Shaping a minibinder against dCTP deaminase

An exposed protein surface poses a chemical problem: a binder must cover greasy side chains while replacing the hydrogen bonds that polar neighbours made with water. The site studied here, on dCTP deaminase from a Caldilineaceae bacterium, mixed nonpolar strand residues with exposed backbone and charged loops. Every structure, and every gain, loss or tie described, was a computational estimate rather than a measurement.

Target sequence: MGILCDSQIIDLARHHGLVEPFDETLVNPASIDLRVGTYFRMEMENARRSTDELWTSPYELDTGGGYLLQCGESILLDTLEYVRVPTNVATQLLLKSSAGRNGGDVYNAGYADPGFHGTLTFRYRNEMRRPLLITPGMRLVQLVLWEMSKIPAKPYTMTGRYNGQRGPTPAL

Starting binder: DDDDDDDEEEEANFRQIRDHFTKMMARAEAGKASYLALRQLRRNLPKTLRTQGKKDPELKALIEDQLPKVDALIAEDERRRRRR

The two are predicted to dock like this:
């Protein structure tokens, strides 16, 4: 039991579809970098009640060369990669250390259960005192994979609300 | 270049912002920007000016040049939308 290393990640990507598309250069000793996808959602400025929509409709990130994320602003993003988590593995998204030099922070909902498949949605917040440019393909996050001691009795494929998701997906 | 000092990193960040606004404006003037993209640009220009303008005079001048152009493009688009 433990964190999967680079050769295990590569094996899962090549033979079990862990990430698609797969770029081996994104693999680290104990994680794999994931890239920002093509769409984002902004926070709704006037959401004051629990029934209000918190996030806009999705916008294409590449239009105009990316999105300029203002100081203290959050956006909802997903990964470029479609992830397929095996039933004996749990995964977590973490901010890359290099992304910290650009002044961002991840408030993630990117824990993915065994059996999950879809792109991973995460909230990204600009913690710097200057705007940050967010572009498709940026390597903002990395995926850490944890081997489970047993296959779970209720894998995500049976009851998962978000299975098959693409694009940044608000809470359902 | 891992040895860049804070001034070089700061200049690179301002260059990136200026290039972004230049690209956005070029697309808008070419008619390739949606109404929503124009509204997003209209929101980001004054906010960036307020928070960053004193730090980078070139960015300040760029934003001040772009704002009236964006307003004109939005007004033109709104006139077209009303005719429908």
């Amino acid at each position: 039991m433990g964190i999967l290393c680079d050769s295990q990640i590569i094996d899962l990507a090549r033979h079990h579809g862990l990430v698609e598309p797969f770029d081996e250069t994104l693999v680290n000793p104990a994680s794999i970098d994931l890239r920002v996808g093509t769409y984002f959602r902004m926070e709704m400025e006037n959401a004051r009640r629990s029934t209000d929509e918190l996030w806009t409709s999705p916008y294409e990130l590449d239009t105009g060369g990316g999105y300029l994320l203002q100081c203290g602003e959050s956006i909802l993003l997903d990964t470029l990669e479609y992830v397929r988590v095996p039933t004996n593995v749990a995964t977590q998204l973490l901010l890359k250390s290099s992304a910290g030099r650009n002044g961002g922070d991840v408030y993630n909902a990117g824990y993915a259960d065994p059996g999950f498949h879809g792109t991973l949605t995460f909230r990204y917040r600009n913690e710097m005192r200057r705007p940050l440019l967010i572009t498709p393909g940026m390597r903002l996050v990395q995926l850490v994979l944890w081997e489970m001691s047993k296959i779970p009795a209720k894998p995500y494929t049976m009851t998962g609300r978000y299975n098959g998701q693409r694009g940044p997906t608000p809470a359902l | 270049d891992d040895d860049d000092d804070d001034d070089e990193e700061e200049e690179a960040n301002f260059r990136q912002i200026r290039d972004h606004f230049t690209k956005m404006m070029a697309r808008a003037e070419a008619g390739k920007a949606s109404y929503l993209a124009l509204r997003q640009l209209r929101r980001n220009l004054p906010k960036t000016l307020r928070t960053q303008g004193k730090k980078d005079p070139e960015l300040k001048a760029l934003i001040e040049d772009q704002l009236p152009k964006v307003d004109a493009l939005i007004a033109e688009d709104e006139r077209r939308r009303r005719r429908r």

The binder's first helix lay against target Leu68, Pro131 and Leu133, while its second reached target Met42, Gln70 and Arg130. Each trial edited the best design so far, called the reference, and was compared with it.

Trial 1 combined H20M and N44L and ranked far lower. Binder His20 had rested on target Leu68 and Leu133, and binder Asn44 had hydrogen-bonded to target Gln70 and the Leu68 backbone. The variant could not be placed reliably. Leucine cannot make those bonds, a plausible cost, though either edit could have been responsible.

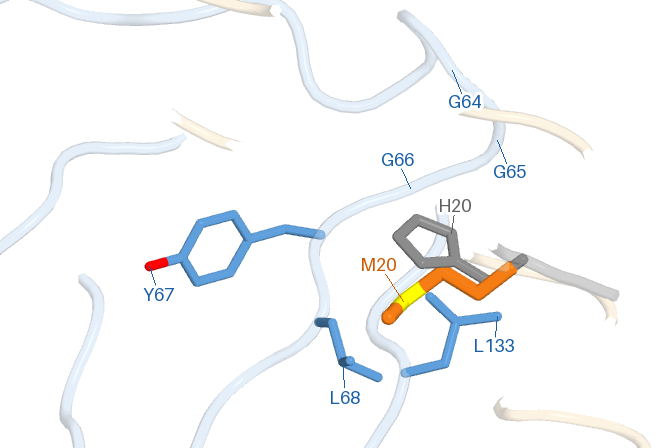
H20M near target Leu68 and Leu133, overlaid on the earlier pose, with the old side chain gray, the new one orange and target residues blue. In every panel, a dashed line is a polar contact in that particular model; a bond that most other predictions lack is treated as absent in the text.

In trial 2, M24R with Q40W was predicted to impair binding severely. Binder Met24 had touched target Gly64, and binder Gln40 had lain against target Met42. No dependable pose emerged, so a misplaced charge or an oversized ring remained only possible explanations.

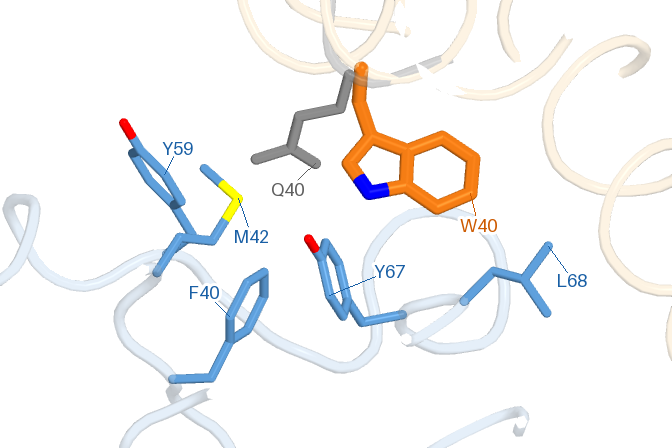
Q40W near target Phe40, Met42 and Tyr67, overlaid on the earlier pose.

Trial 3, N13D with F21L, was disfavored by the calculation. Binder Asp13 added a salt bridge to target Arg130, which Asn13 had simply touched, but binder Leu21 lost the phenylalanine's contact with target Leu68. Binder His20 also left that leucine. Poorer nonpolar coverage may have outweighed the new charge pair.

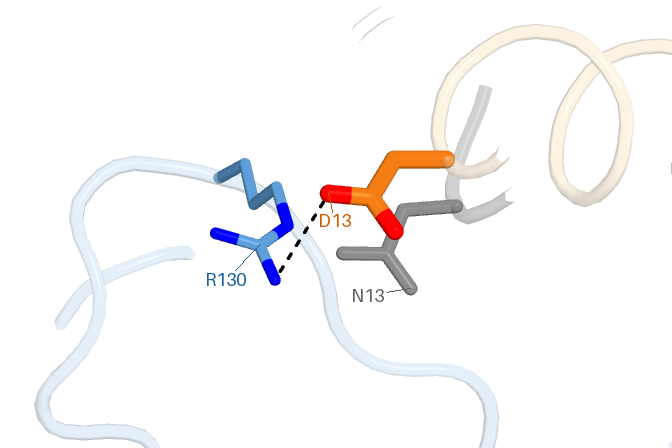
N13D beside target Arg130.

Trial 4 introduced N13H, S34I and N44H and ranked lower. Binder His13 extended from target Arg130 to Pro131, while binder position 34 stayed clear of the target. Binder His44 kept the bond to the target's Leu68 backbone and met Tyr67, but gave up the bond to Gln70, a possible source of the decline.

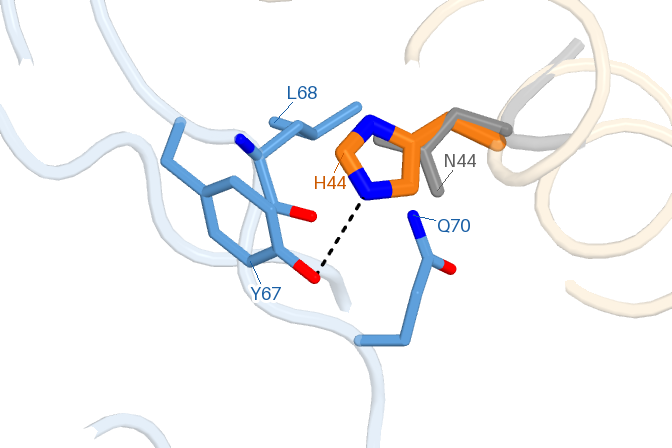
N44H among target Tyr67, Leu68 and Gln70.

The pair in trial 5, I17L and Q52D, was predicted to be neutral. Binder Leu17 covered target Leu68 and Pro131 as isoleucine had. Binder Gln52 had bonded to the target's Arg129 backbone and leaned on Arg130 and Pro131; the shorter aspartate exchanged all this for a salt bridge to Arg130, apparently an even trade.

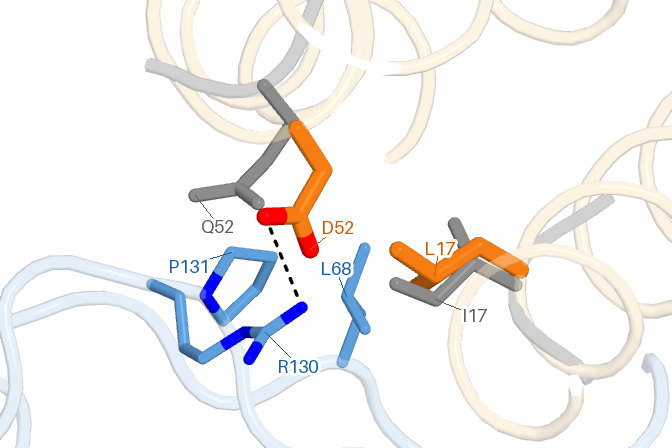
Q52D and I17L near target Leu68, Arg130 and Pro131, with the old binder overlaid on the new pose.

Trial 6 paired N13H with A37M and was predicted to improve binding. Binder His13 again added target Pro131 to the Arg130 contact, while binder Met37, like alanine before it, had no lasting partner. The ring's wider coverage was a plausible reason, although methionine may have helped indirectly. Both edits entered the reference.

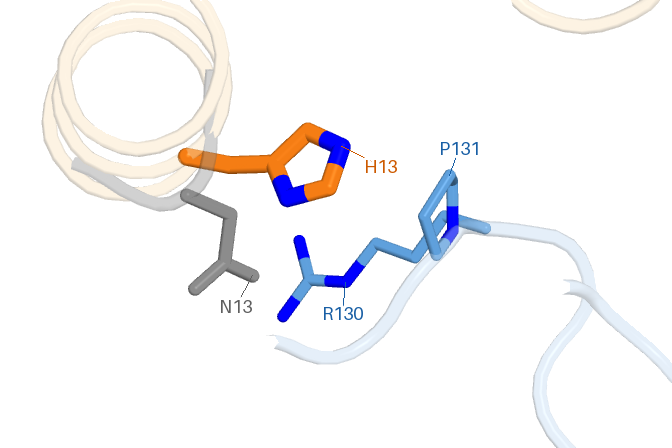
N13H beside target Arg130 and Pro131.

Trial 7, comprising M24I, R27L and N44Y, was strongly disfavored. In the reference, binder Met24 no longer touched the target steadily, binder Arg27 formed a salt bridge with target Asp62, and binder Asn44 retained its hydrogen bonds. The variant's placement was uncertain, but leucine could not supply the charge, and tyrosine was unlikely to mimic a small amide.

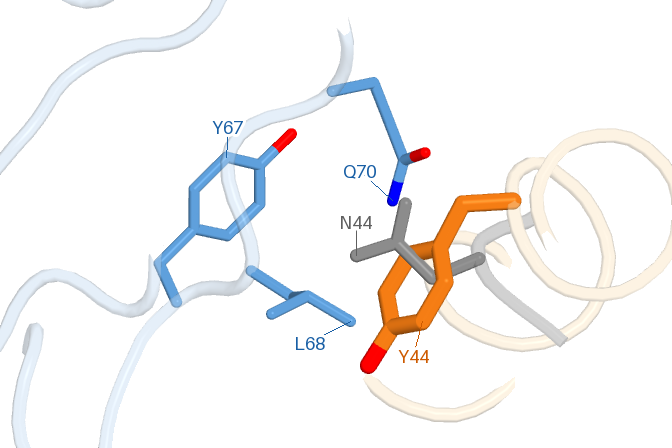
N44Y near target Tyr67, Leu68 and Gln70.

With H20Q, K23S and Q40V, trial 8 ranked much lower. Binder His20 had bonded to the target's Gly65 backbone while covering Leu68 and Leu133. Binder Lys23 had only grazed target Gly64, and binder Gln40 had met target Met42. No trustworthy pose remained; as in trial 1, losing the ring at binder position 20 was one suspect.

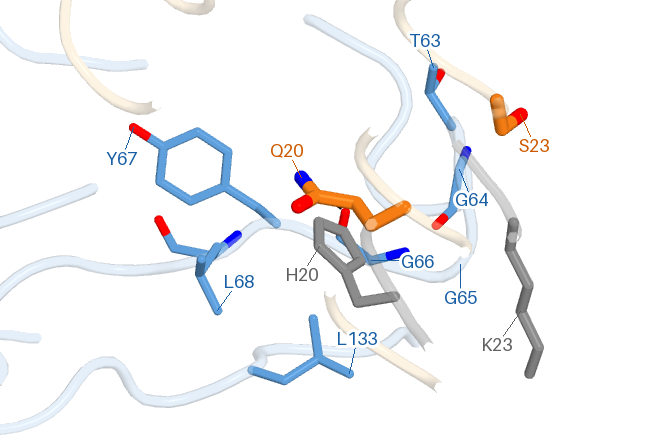
H20Q and K23S near target Gly64, Gly65, Leu68 and Leu133.

Trial 9 made M37S and Q40R, leaving the ranking essentially unchanged. Binder Ser37 brushed target Thr63, where methionine had made no steady contact. Binder Arg40 kept target Met42, added Phe40 and Tyr67, and hydrogen-bonded to Thr63. The richer contacts did not explain the tie, and the reference stood.

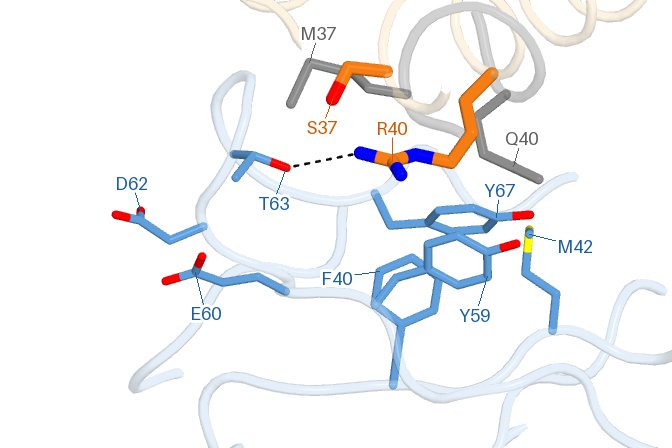
Q40R and M37S near target Phe40, Met42, Thr63 and Tyr67.

In trial 10, F21M with K23R was predicted to be deleterious. Binder Met21 scarcely reached target Leu68, on which phenylalanine had rested, and binder Arg23 lost lysine's faint touch on target Gly64. Together with trial 3, this suggested that a broad aromatic face covered the target leucine better than an aliphatic chain.

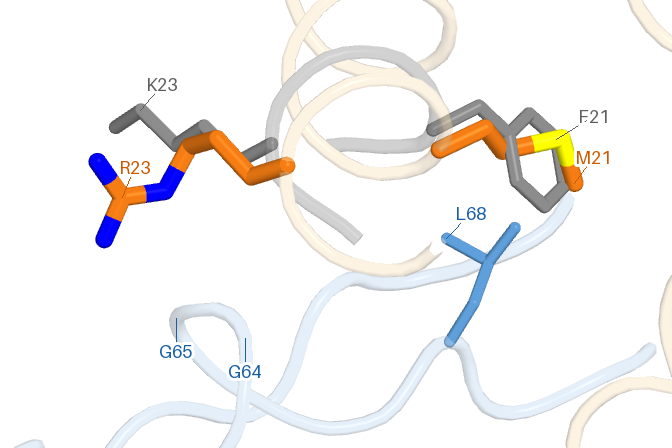
F21M and K23R near target Gly64 and Leu68.

The calculation disfavored trial 11, L36V with Q52N. Binder Val36 still met target Tyr59, as leucine had. Binder Asn52 only skimmed the target's Arg129 to Pro131 loop, losing glutamine's backbone bond. It was as short as the earlier aspartate but probably lacked the charge to compensate.

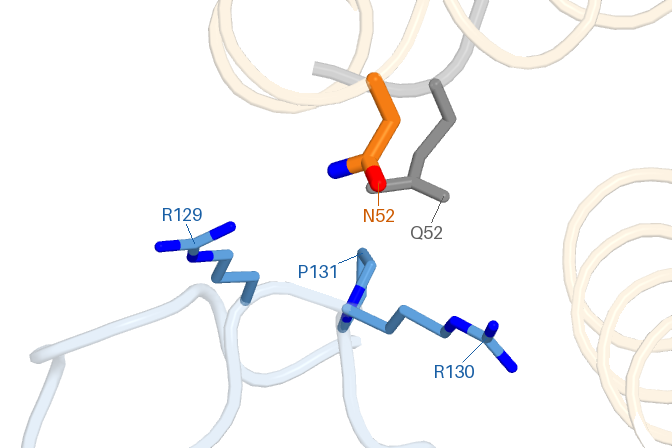
Q52N beside target Arg129, Arg130 and Pro131.

Trial 12 brought together E9D, I17L and K47R, with no appreciable predicted effect. Binder Asp9 lost a marginal contact with target Arg130, and binder Leu17 again preserved the contacts with target Leu68 and Pro131. Binder Arg47 stayed on target Gln70 without lysine's salt bridge to target Glu45, which therefore seemed dispensable.

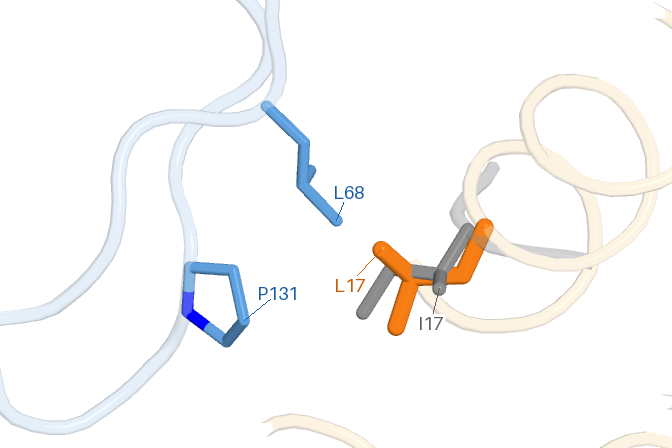
I17L beside target Leu68 and Pro131.

In trial 13, N44Q and Q52R were predicted to be highly deleterious. Both replaced binder residues that had hydrogen-bonded to target backbone, at Leu68 and Arg129 respectively, and the modelled pose became unreliable. Glutamine's extra carbon may have displaced the amide, while arginine may have been repelled by target Arg130.

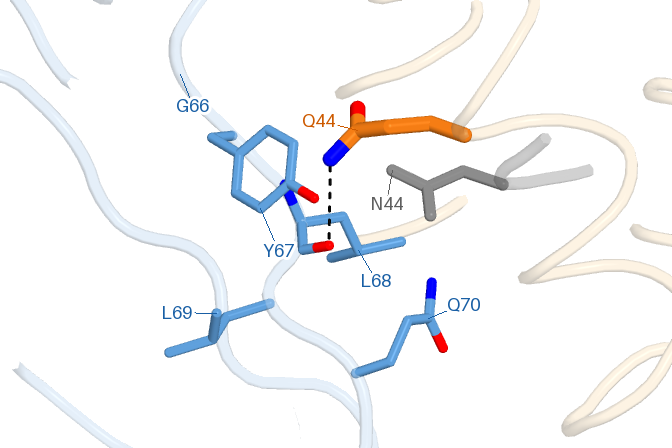
N44Q near target Leu68 and Gln70.

Trial 14 combined D5F, H20W and Q40L and ranked higher. Binder Phe5 reached target Met128 and Arg130, where aspartate had made no steady contact. Binder Trp20 kept target Leu68 and Leu133 and shifted its backbone bond from Gly65 to Gly66. Binder Leu40 added target Tyr67 to Met42. Greater nonpolar coverage plausibly outweighed the loss of binder Asn44's backbone bond, though no edit was isolated. All three were carried forward.

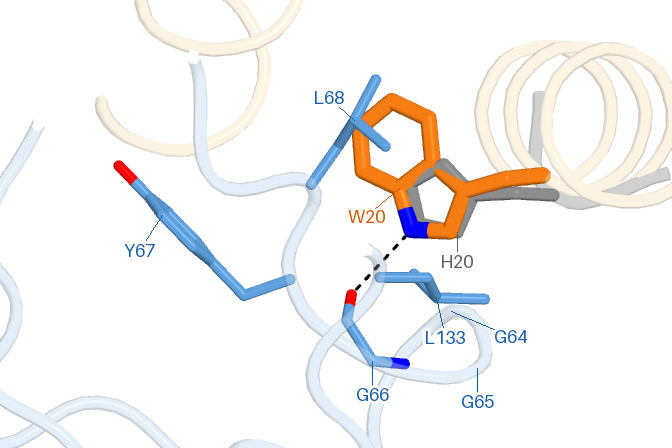
H20W among target Gly65, Gly66, Leu68 and Leu133.

Trial 15, R50G with Q66S, ranked about level with the reference. These binder positions, in the second and third helices, had no steady target contact before or after. Contacts elsewhere shifted without net benefit, and neither edit was kept.

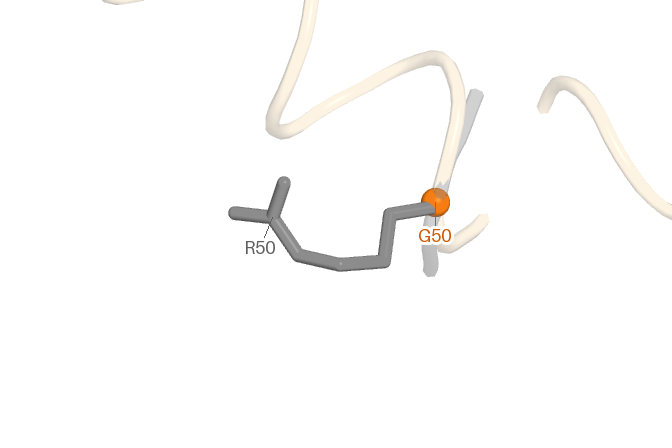
R50G, with no target residue close enough to be drawn.

Trial 16 joined S34D and Q52E and was predicted to be beneficial. Binder Asp34, in a loop, touched and hydrogen-bonded to target Tyr59, which serine had not engaged. Binder Glu52 exchanged glutamine's backbone bond for a salt bridge to target Arg130 while staying against Arg130 and Pro131, apparently combining aspartate's charge with glutamine's reach. Binder Glu10 also paired with that arginine, and binder Asn44 regained its backbone bond. Both edits joined the reference, their separate contributions unknown.

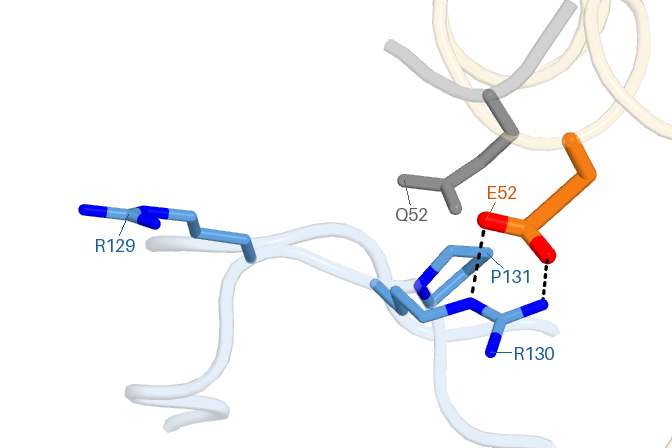
Q52E beside target Arg129, Arg130 and Pro131.

In trial 17, R15K, K47F and R84Q together were predicted to be neutral. Binder positions 15 and 84 remained off the interface. Binder Phe47 kept lysine's contact with target Gln70 but not its salt bridge, by then with target Glu73, again suggesting that this charge pair was optional. The reference stayed.

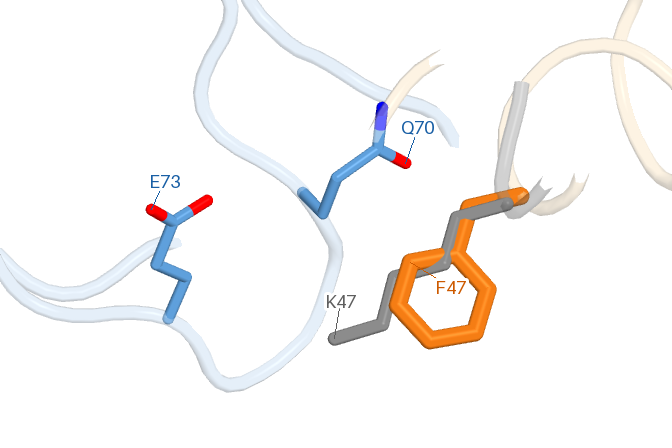
K47F near target Gln70 and Glu73.

The best design was the one from trial 16, carrying D5F, N13H, H20W, S34D, A37M, Q40L and Q52E. It ranked far above the start, with a confidently predicted interface.

Final binder: DDDDFDDEEEEAHFRQIRDWFTKMMARAEAGKADYLMLRLLRRNLPKTLRTEGKKDPELKALIEDQLPKVDALIAEDERRRRRR

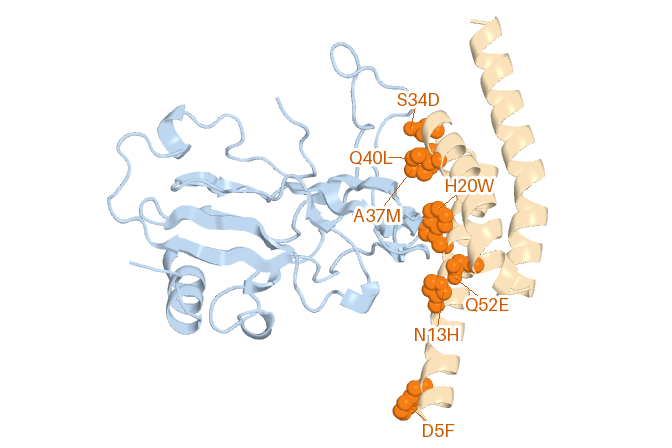
The final complex, with the target pale blue, the binder pale orange and side chains differing from the start as orange spheres.

Because edits came in groups, the preferences were inferences. The predictions favored nonpolar cover over target Leu68 and Leu133: tryptophan at binder position 20, also bonding to target backbone, phenylalanine at 21, and isoleucine or leucine at 17. Leucine at binder position 40 suited target Met42, with arginine tolerated. Phe5 and His13 arrived in favored binders but held no steady contacts in the final model.

Around this patch, the predictions favored a small amide at binder position 44, facing target Gln70 and the Leu68 backbone; every variant replacing that asparagine ranked lower. They also favored glutamate at binder position 52, opposite target Arg130, and aspartate at 34, beside target Tyr59. Binder position 47 was permissive. The binder changes to avoid, on this evidence, were removing the rings at 20 or 21, replacing Asn44 or Met24, putting tryptophan or valine at 40, and putting asparagine or arginine at 52.